# Mutating a nanobody against a bacterial plasmid stabilization system protein

The target is a bacterial plasmid stabilization system protein.

Target sequence: MPEAVEDTGRLINFLQEKNPEAAVRAAQALQKGTNTLSTFPELGHSMNDGTERREFFIPFGAGSYVLRYIISEQTLVIVRVWHSRENRK

Starting nanobody, numbered sequentially along the chain: QVQLQESGGGLVQAGGSLRLSCAASGSTSNIIVMGWYRQAPGKQRELVAHSDRDGITIYADSVKGRFTISRDNAKNTVYLQMNSLKPEDTAVYYCNARRKLAPFTYRHYWGQGTQVTVSS

Predicted starting complex, target first:
């Protein structure tokens, strides 16, 4: 989803100016976590909000990245990417 | 639409070998991963092995050293060489392909499955 691409860019750019090594590690963690989720879509948890949305957590630093996704007809779509310390909408 | 055709399953004695093949046809552009899963009766489906387009492979711990996955990108075909087979390898083996449709959008395709039975 376009929002997830923008989210990822925002999260990486936040680190890039302050700690470029952390930005590289974050990008690698996000890529690895995305590959894991696409291989095992059931690893995440339902949001339990009456929707089909699910979340998958990728440990990083003192928190986690959160992949918000849906599964529809054998298709996995990552719709948002957050850090666990953000106010998710 | 991607169709997967498996072959090579069957009955074999413990210690024996089998080679599974799976060919993808249809809309095969952007198939980024191909691999094999298996499901024994009463158990959840589990990853056996998969390979990406660059030849990076992942194996379940239970098959490392005995199974080898290989991939022919030009033919959109994946192979699983299964050596030193054990009765616990008995399962239906499913071919799987993962196609990237867009950034952050992935679709899984599954074969019909092929039975592998390893007798003691």
């Amino acid at each position: 989803m376009p929002e997830a691409v923008e989210d990822t860019g925002r999260l990486i750019n936040f680190l890039q100016e302050k700690n470029p090594e952390a930005a590289v590690r974050a990008a690698q963690a996000l890529q690895k976590g995305t590959n894991t989720l696409s291989t095992f879509p059931e690893l995440g948890h339902s949001m339990n909000d009456g929707t089909e949305r699910r979340e998958f957590f990728i440990p990083f630093g003192a928190g986690s990245y959160v992949l918000r996704y849906i599964i529809s007809e054998q298709t996995l779509v990552i719709v948002r990417v957050w850090h666990s310390r953000e106010n998710r909408k | 639409q991607v169709q997967l055709q498996e072959s090579g399953g069957g009955l074999v004695q413990a210690g024996g070998s089998l080679r599974l093949s799976c060919a993808a046809s249809g809309s095969t552009s952007n198939i980024i991963v191909m691999g094999w899963y298996r499901q024994a009766p009463g158990k959840q489906r589990e990853l056996v092995a998969h390979s990406d387009r660059d030849g990076i492979t992942i194996y379940a711990d239970s098959v490392k050293g005995r199974f080898t996955i290989s991939r022919d990108n030009a033919k959109n075909t994946v192979y699983l060489q299964m050596n030193s087979l054990k009765p616990e390898d008995t399962a239906v083996y499913y071919c799987n392909a993962r196609r990237k449709l867009a950034p952050f959008t992935y679709r899984h395709y599954w074969g019909q499955g092929t039975q592998v039975t390893v007798s003691s």

All structures and binding effects here are predicted from modelled interfaces, not measured.

## R98→Y and H108→S

Problem: In the binder's CDR3 loop, R98 hydrogen-bonds to target S38 and T39. Binder H108 bonds to the backbone of S38 and pairs backbones with target Q74. Would R98→Y with H108→S be worth keeping?

Solution: No, predicted binding falls far below the starting design, our reference for now. The variant has no reliable pose, and either mutation could be responsible.

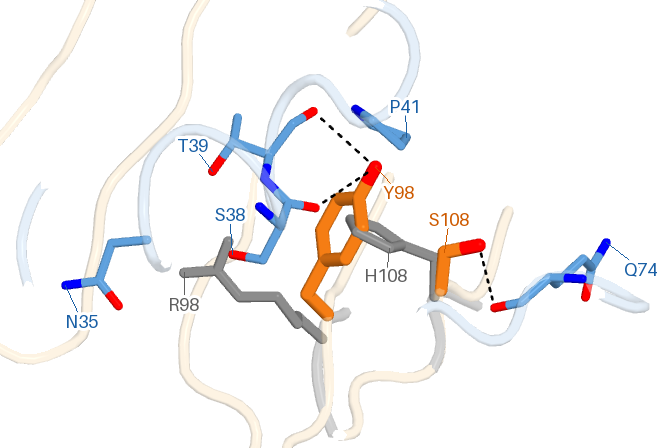
R98→Y and H108→S near target S38, T39 and Q74, with old side chains gray, new ones orange and target residues blue. Dashes in these pictures mark polar contacts in a single prediction; the description keeps to bonds found in a majority of the models.

## F104→I and R107→K

Problem: In CDR3, F104 packs against target A4, V5 and I78, while R107 hydrogen-bonds to target T75. Is F104→I with R107→K a gain-of-affinity change?

Solution: No, predicted affinity drops sharply, and no convincing complex emerges. Isoleucine may cover less of the hydrophobic patch than a ring does, but the lysine could also matter.

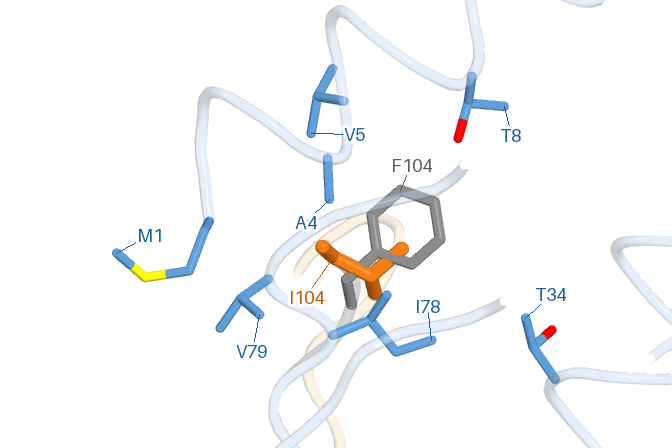
F104→I beside target A4, V5 and I78.

## R98→Y

Problem: Binder R98 lies against target S38 and bonds to it and T39. Is binding lost with R98→Y alone?

Solution: Yes, predicted binding declines steeply, with no dependable pose. This mutation is damaging even without H108→S. A rigid ring may fit poorly against this helical part of the target.

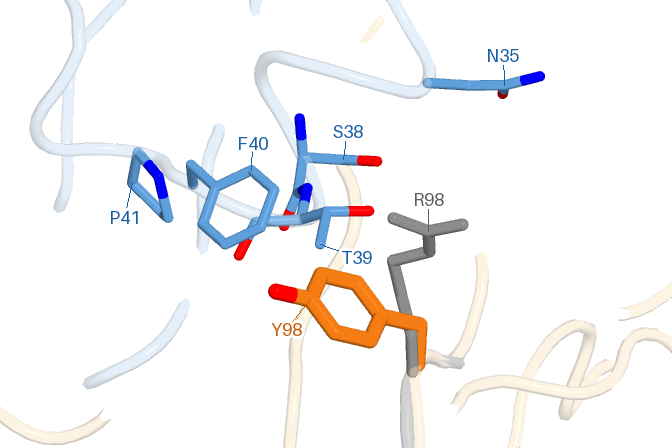
R98→Y overlaid on the reference pose, near target S38 and T39.

## F104→Y

Problem: Binder F104 touches target A4, V5 and I78, and pairs its backbone with I78. How does binding shift, if at all, with F104→Y?

Solution: It shifts upward in the prediction, and this variant becomes the reference. Y104 keeps those contacts, adds packing against target T34 and hydrogen-bonds to target T8, although binder P103 loses its backbone bond to target M1. Tyrosine probably suits a hydrophobic patch with a polar rim: the ring covers the patch while the hydroxyl finds a partner.

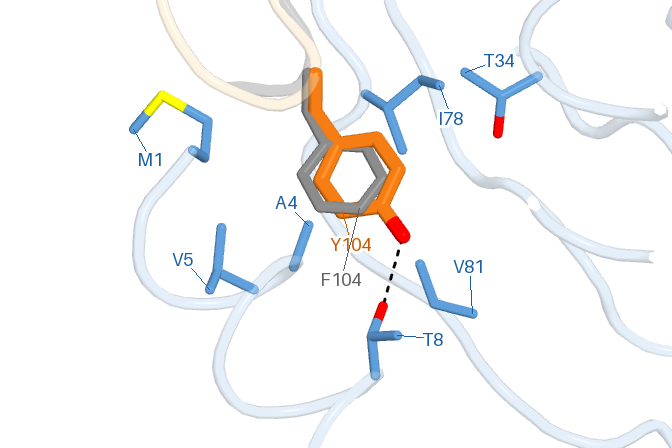
F104→Y among target A4, V5, T8, T34 and I78.

## Y106→N

Problem: CDR3 residue Y106 rests against target T34 and S38 and pairs backbones with target L76. Does Y106→N make the binder stickier?

Solution: No, it is predicted to be less sticky. N106 keeps the backbone bond and hydrogen-bonds to S38, and binder R98 gains a bond to the backbone of target N35. The ring's packing is gone, however, and the new polar contacts apparently cannot replace it.

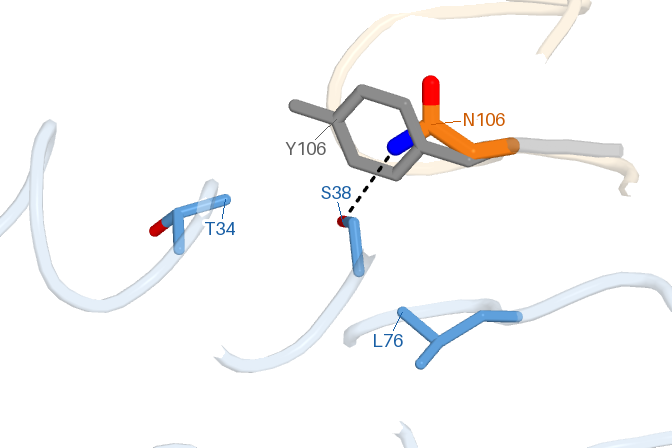
Y106→N beside target T34, S38 and L76.

## Y106→V and R107→S

Problem: Binder Y106 covers target T34 and S38, while R107 leans on target Q74 and bonds to T75. Would Y106→V with R107→S be expected to raise or lower binding?

Solution: Lower it, most likely by a lot. No trustworthy pose is found. Both side chains shrink, which may leave too little contact with the target's helix and strand.

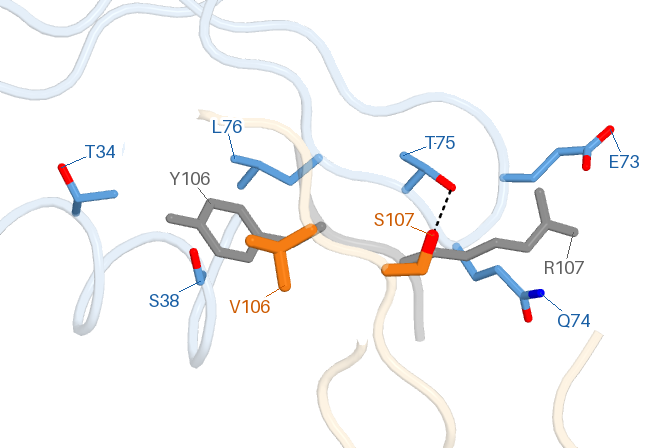
Y106→V and R107→S near target T34, S38, Q74 and T75.

## Y106→M and R107→Y

Problem: Binder Y106 again starts against target T34 and S38, and R107 against Q74 and T75. Would Y106→M with R107→Y be worth adopting?

Solution: No, predicted binding is far weaker, and the placement is uncertain. These replacements are fairly large, so bulk alone seems insufficient, though their effects cannot be separated.

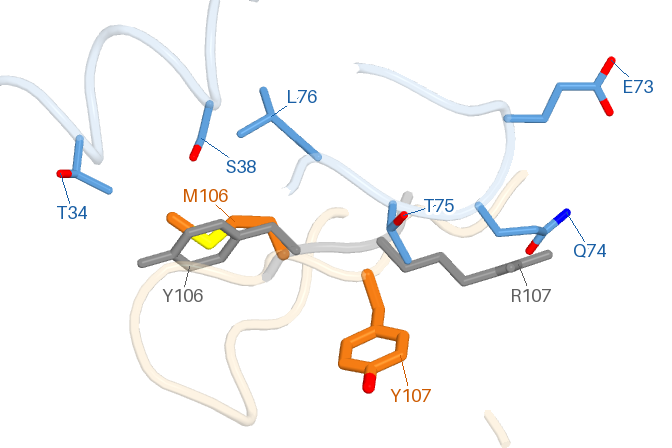
Y106→M and R107→Y near target T34, S38, Q74 and T75.

## Y104→K

Problem: Binder Y104 packs against target A4, V5, T34 and I78 and bonds to T8. Is Y104→K a gain-of-affinity mutation?

Solution: No, it greatly reduces predicted affinity and leaves no credible pose. Lysine probably fails to supply the ring's broad surface, and burying its charge in a hydrophobic patch would be costly.

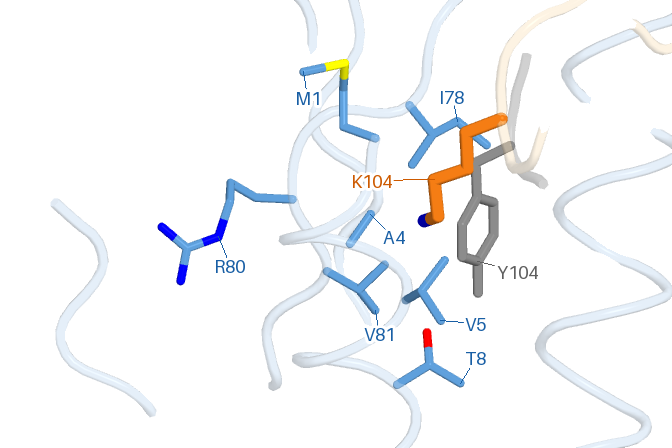
Y104→K overlaid on the reference pose, near target A4, V5, T8 and I78.

## R98→W and H108→D

Problem: Binder R98 packs against and bonds to target S38 and T39, and H108 bonds to the backbones of S38 and Q74. Is binding lost with R98→W and H108→D?

Solution: Yes, predicted binding declines severely, without a settled pose. That fits the idea that position 98 dislikes large rings, but the aspartate may share the blame.

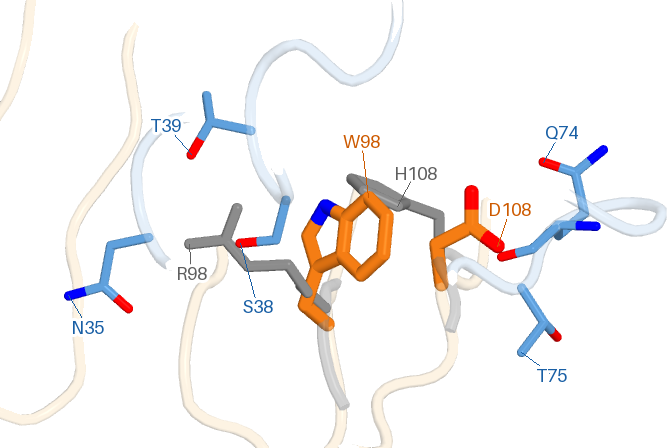
R98→W and H108→D overlaid on the reference pose, near target S38, T39 and Q74.

## T105→G and R107→K

Problem: CDR3 residue T105 only grazes target M1, T75, L76 and V77, while R107 contacts Q74 and T75. Which way does binding shift with T105→G and R107→K?

Solution: Far downward in the prediction, with no reliable complex. Glycine may loosen a segment that pairs with the target's strand, or lysine may be a poor stand-in for arginine. Both variants containing K107 fare badly, but neither isolates it.

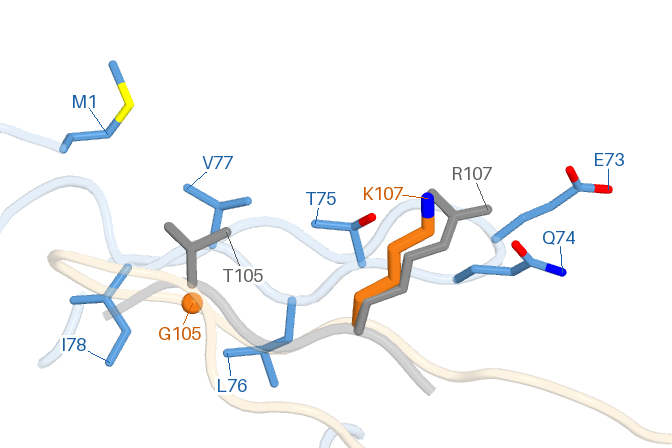
T105→G and R107→K along target Q74, T75, L76 and V77.

## H108→R

Problem: Binder H108 hydrogen-bonds to the backbone of target S38 and pairs backbones with Q74. Does H108→R make the binder stickier?

Solution: No, it is predicted to be about equally sticky, so the reference stays. R108 keeps the backbone pairing and trades the S38 bond for another to Q74. Binder I58 and Y106 gain packing against target F40 and L76 respectively, while R98 loses its bond to T39. The gains and losses seem to cancel.

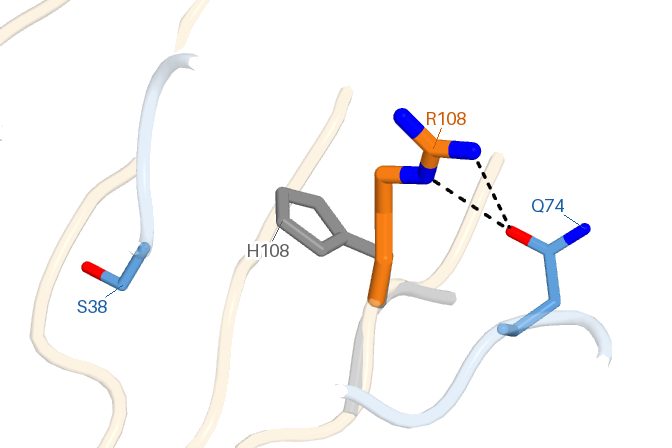
H108→R near target S38 and Q74.

## Y104→Q and Y106→F

Problem: Binder Y104 sits on the target patch around V5 and I78, and Y106 on T34 and S38. Should Y104→Q with Y106→F raise or lower binding?

Solution: Lower it substantially, the prediction says, and the pose is unresolved. Losing the ring at 104 is the likelier cause, since phenylalanine preserves the one at 106, but this variant cannot prove that.

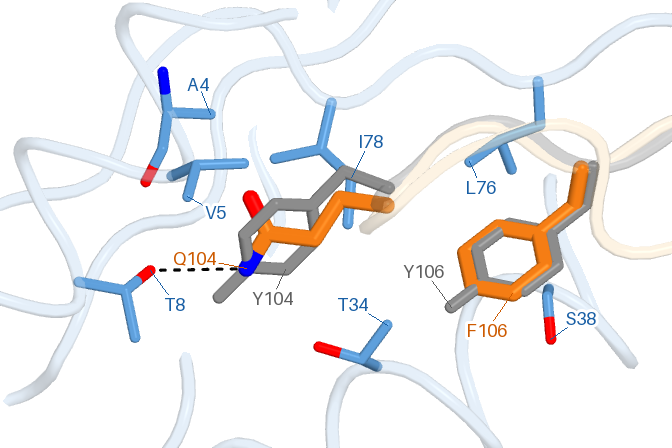
Y104→Q and Y106→F near target V5, T8, T34, S38 and I78.

## R98→I

Problem: Binder R98 both packs against and hydrogen-bonds to target S38 and T39. Would R98→I be worth keeping?

Solution: Yes, predicted binding improves, and this becomes the reference. I98 gives up the hydrogen bonds and simply packs against T39, which binder H108 now touches too. Arginine's bonds were evidently dispensable. A compact hydrophobic side chain may fit beside threonine's methyl group where a large ring cannot.

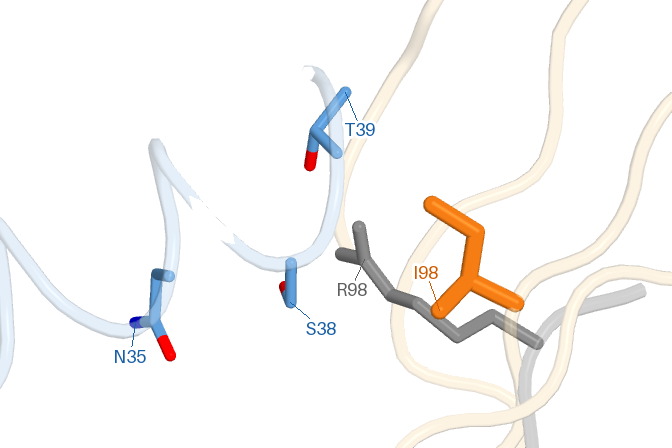
R98→I beside target N35, S38 and T39.

## T105→I

Problem: Binder T105 makes only glancing contact with target M1 and the strand from T75 to V77. Is T105→I a gain-of-affinity mutation?

Solution: No, predicted affinity is essentially unchanged, and the reference stands. I105 packs against V77, and binder R107 regains a bond to T75. Isoleucine's branched shape suits a strand, but the added contact seems too small to matter alone.

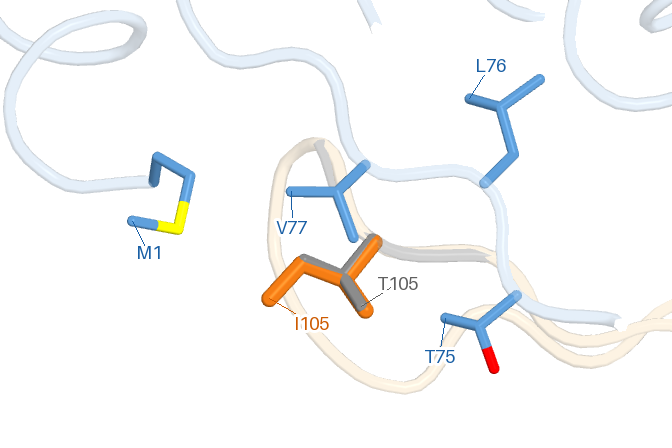
T105→I beside target T75, L76 and V77.

## T105→I and H108→R

Problem: Binder T105 skims the target's strand. H108 now packs against target T39 and P41, besides bonding to the backbones of S38 and Q74. Is binding lost with T105→I and H108→R together?

Solution: No, the prediction shows a gain, and this variant becomes the reference. I105 packs against V77, R108 bonds to the backbones of S38, T39 and Q74, and binder P103 recovers its backbone bond to target M1.

Neither mutation helped alone, although H108→R was tested with R98 still present. Small benefits may add up, or removing the nearby arginine may let R108 reach the carbonyls at the end of the target's helix.

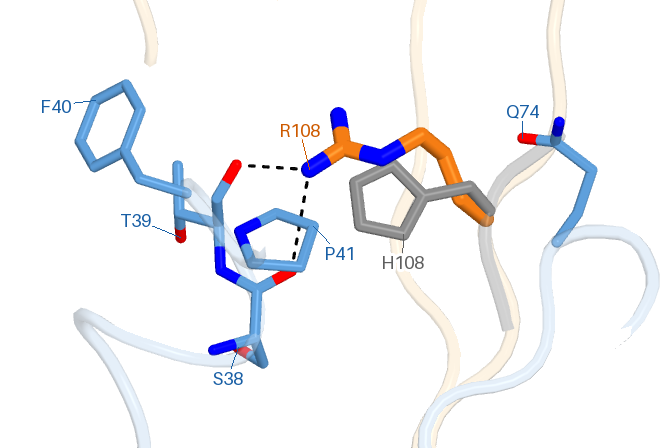
H108→R near target S38, T39, P41 and Q74.

## Y106→A and R108→L

Problem: Binder Y106 packs against target T34, S38 and L76, and R108 bonds to the backbones of S38 and T39. How does binding shift with Y106→A and R108→L?

Solution: It shifts far downward in the prediction, and no convincing pose remains. Alanine removes the ring and leucine has no side-chain hydrogen bond donors, so either loss could explain it.

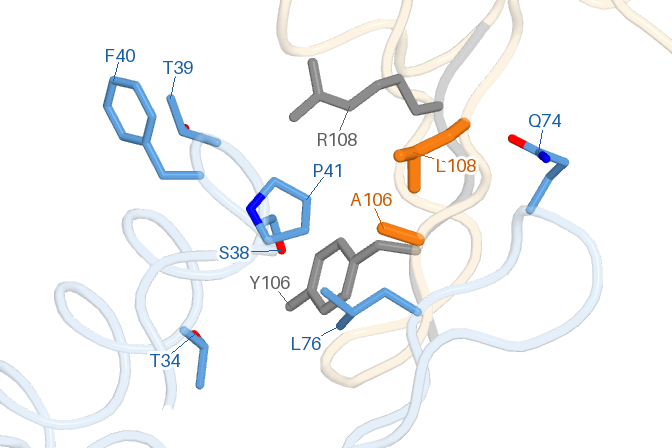
Y106→A and R108→L near target T34, S38, T39 and L76.

## What this target wants

The best design carries R98→I, F104→Y, T105→I and H108→R. It is predicted to bind far better than the start, with moderate confidence in the modelled interface.

Final sequence: QVQLQESGGGLVQAGGSLRLSCAASGSTSNIIVMGWYRQAPGKQRELVAHSDRDGITIYADSVKGRFTISRDNAKNTVYLQMNSLKPEDTAVYYCNAIRKLAPYIYRRYWGQGTQVTVSS

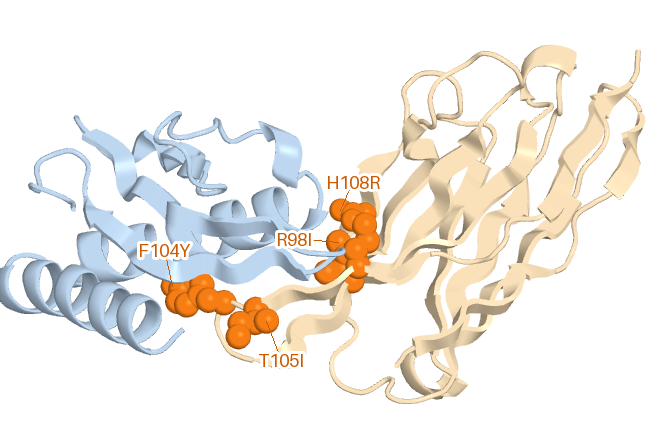
The final complex, with the target pale blue, the binder pale orange and mutated side chains as orange spheres.

The predictions favor a CDR3 that runs along the target's strand, with binder positions 104, 106 and 108 pairing backbones with target I78, L76 and Q74. Outside that loop, binder L47 and H50 pack against target F40 and T39, and W110 bonds to Q74.

For side chains, they favor tyrosine at 104, covering target A4, V5, T34, I78 and V81 while bonding to T8, and tyrosine at 106, against T34, S38 and L76. Position 98 does best with compact, hydrophobic isoleucine. In that background, isoleucine at 105 and arginine at 108 help as a pair, meeting target V77 and the backbone of S38 and T39.

The predictions argue against a large ring at 98, lysine at 104 and asparagine at 106. Keeping R107 is the cautious choice, since every variant replacing it fares badly, though always alongside another mutation.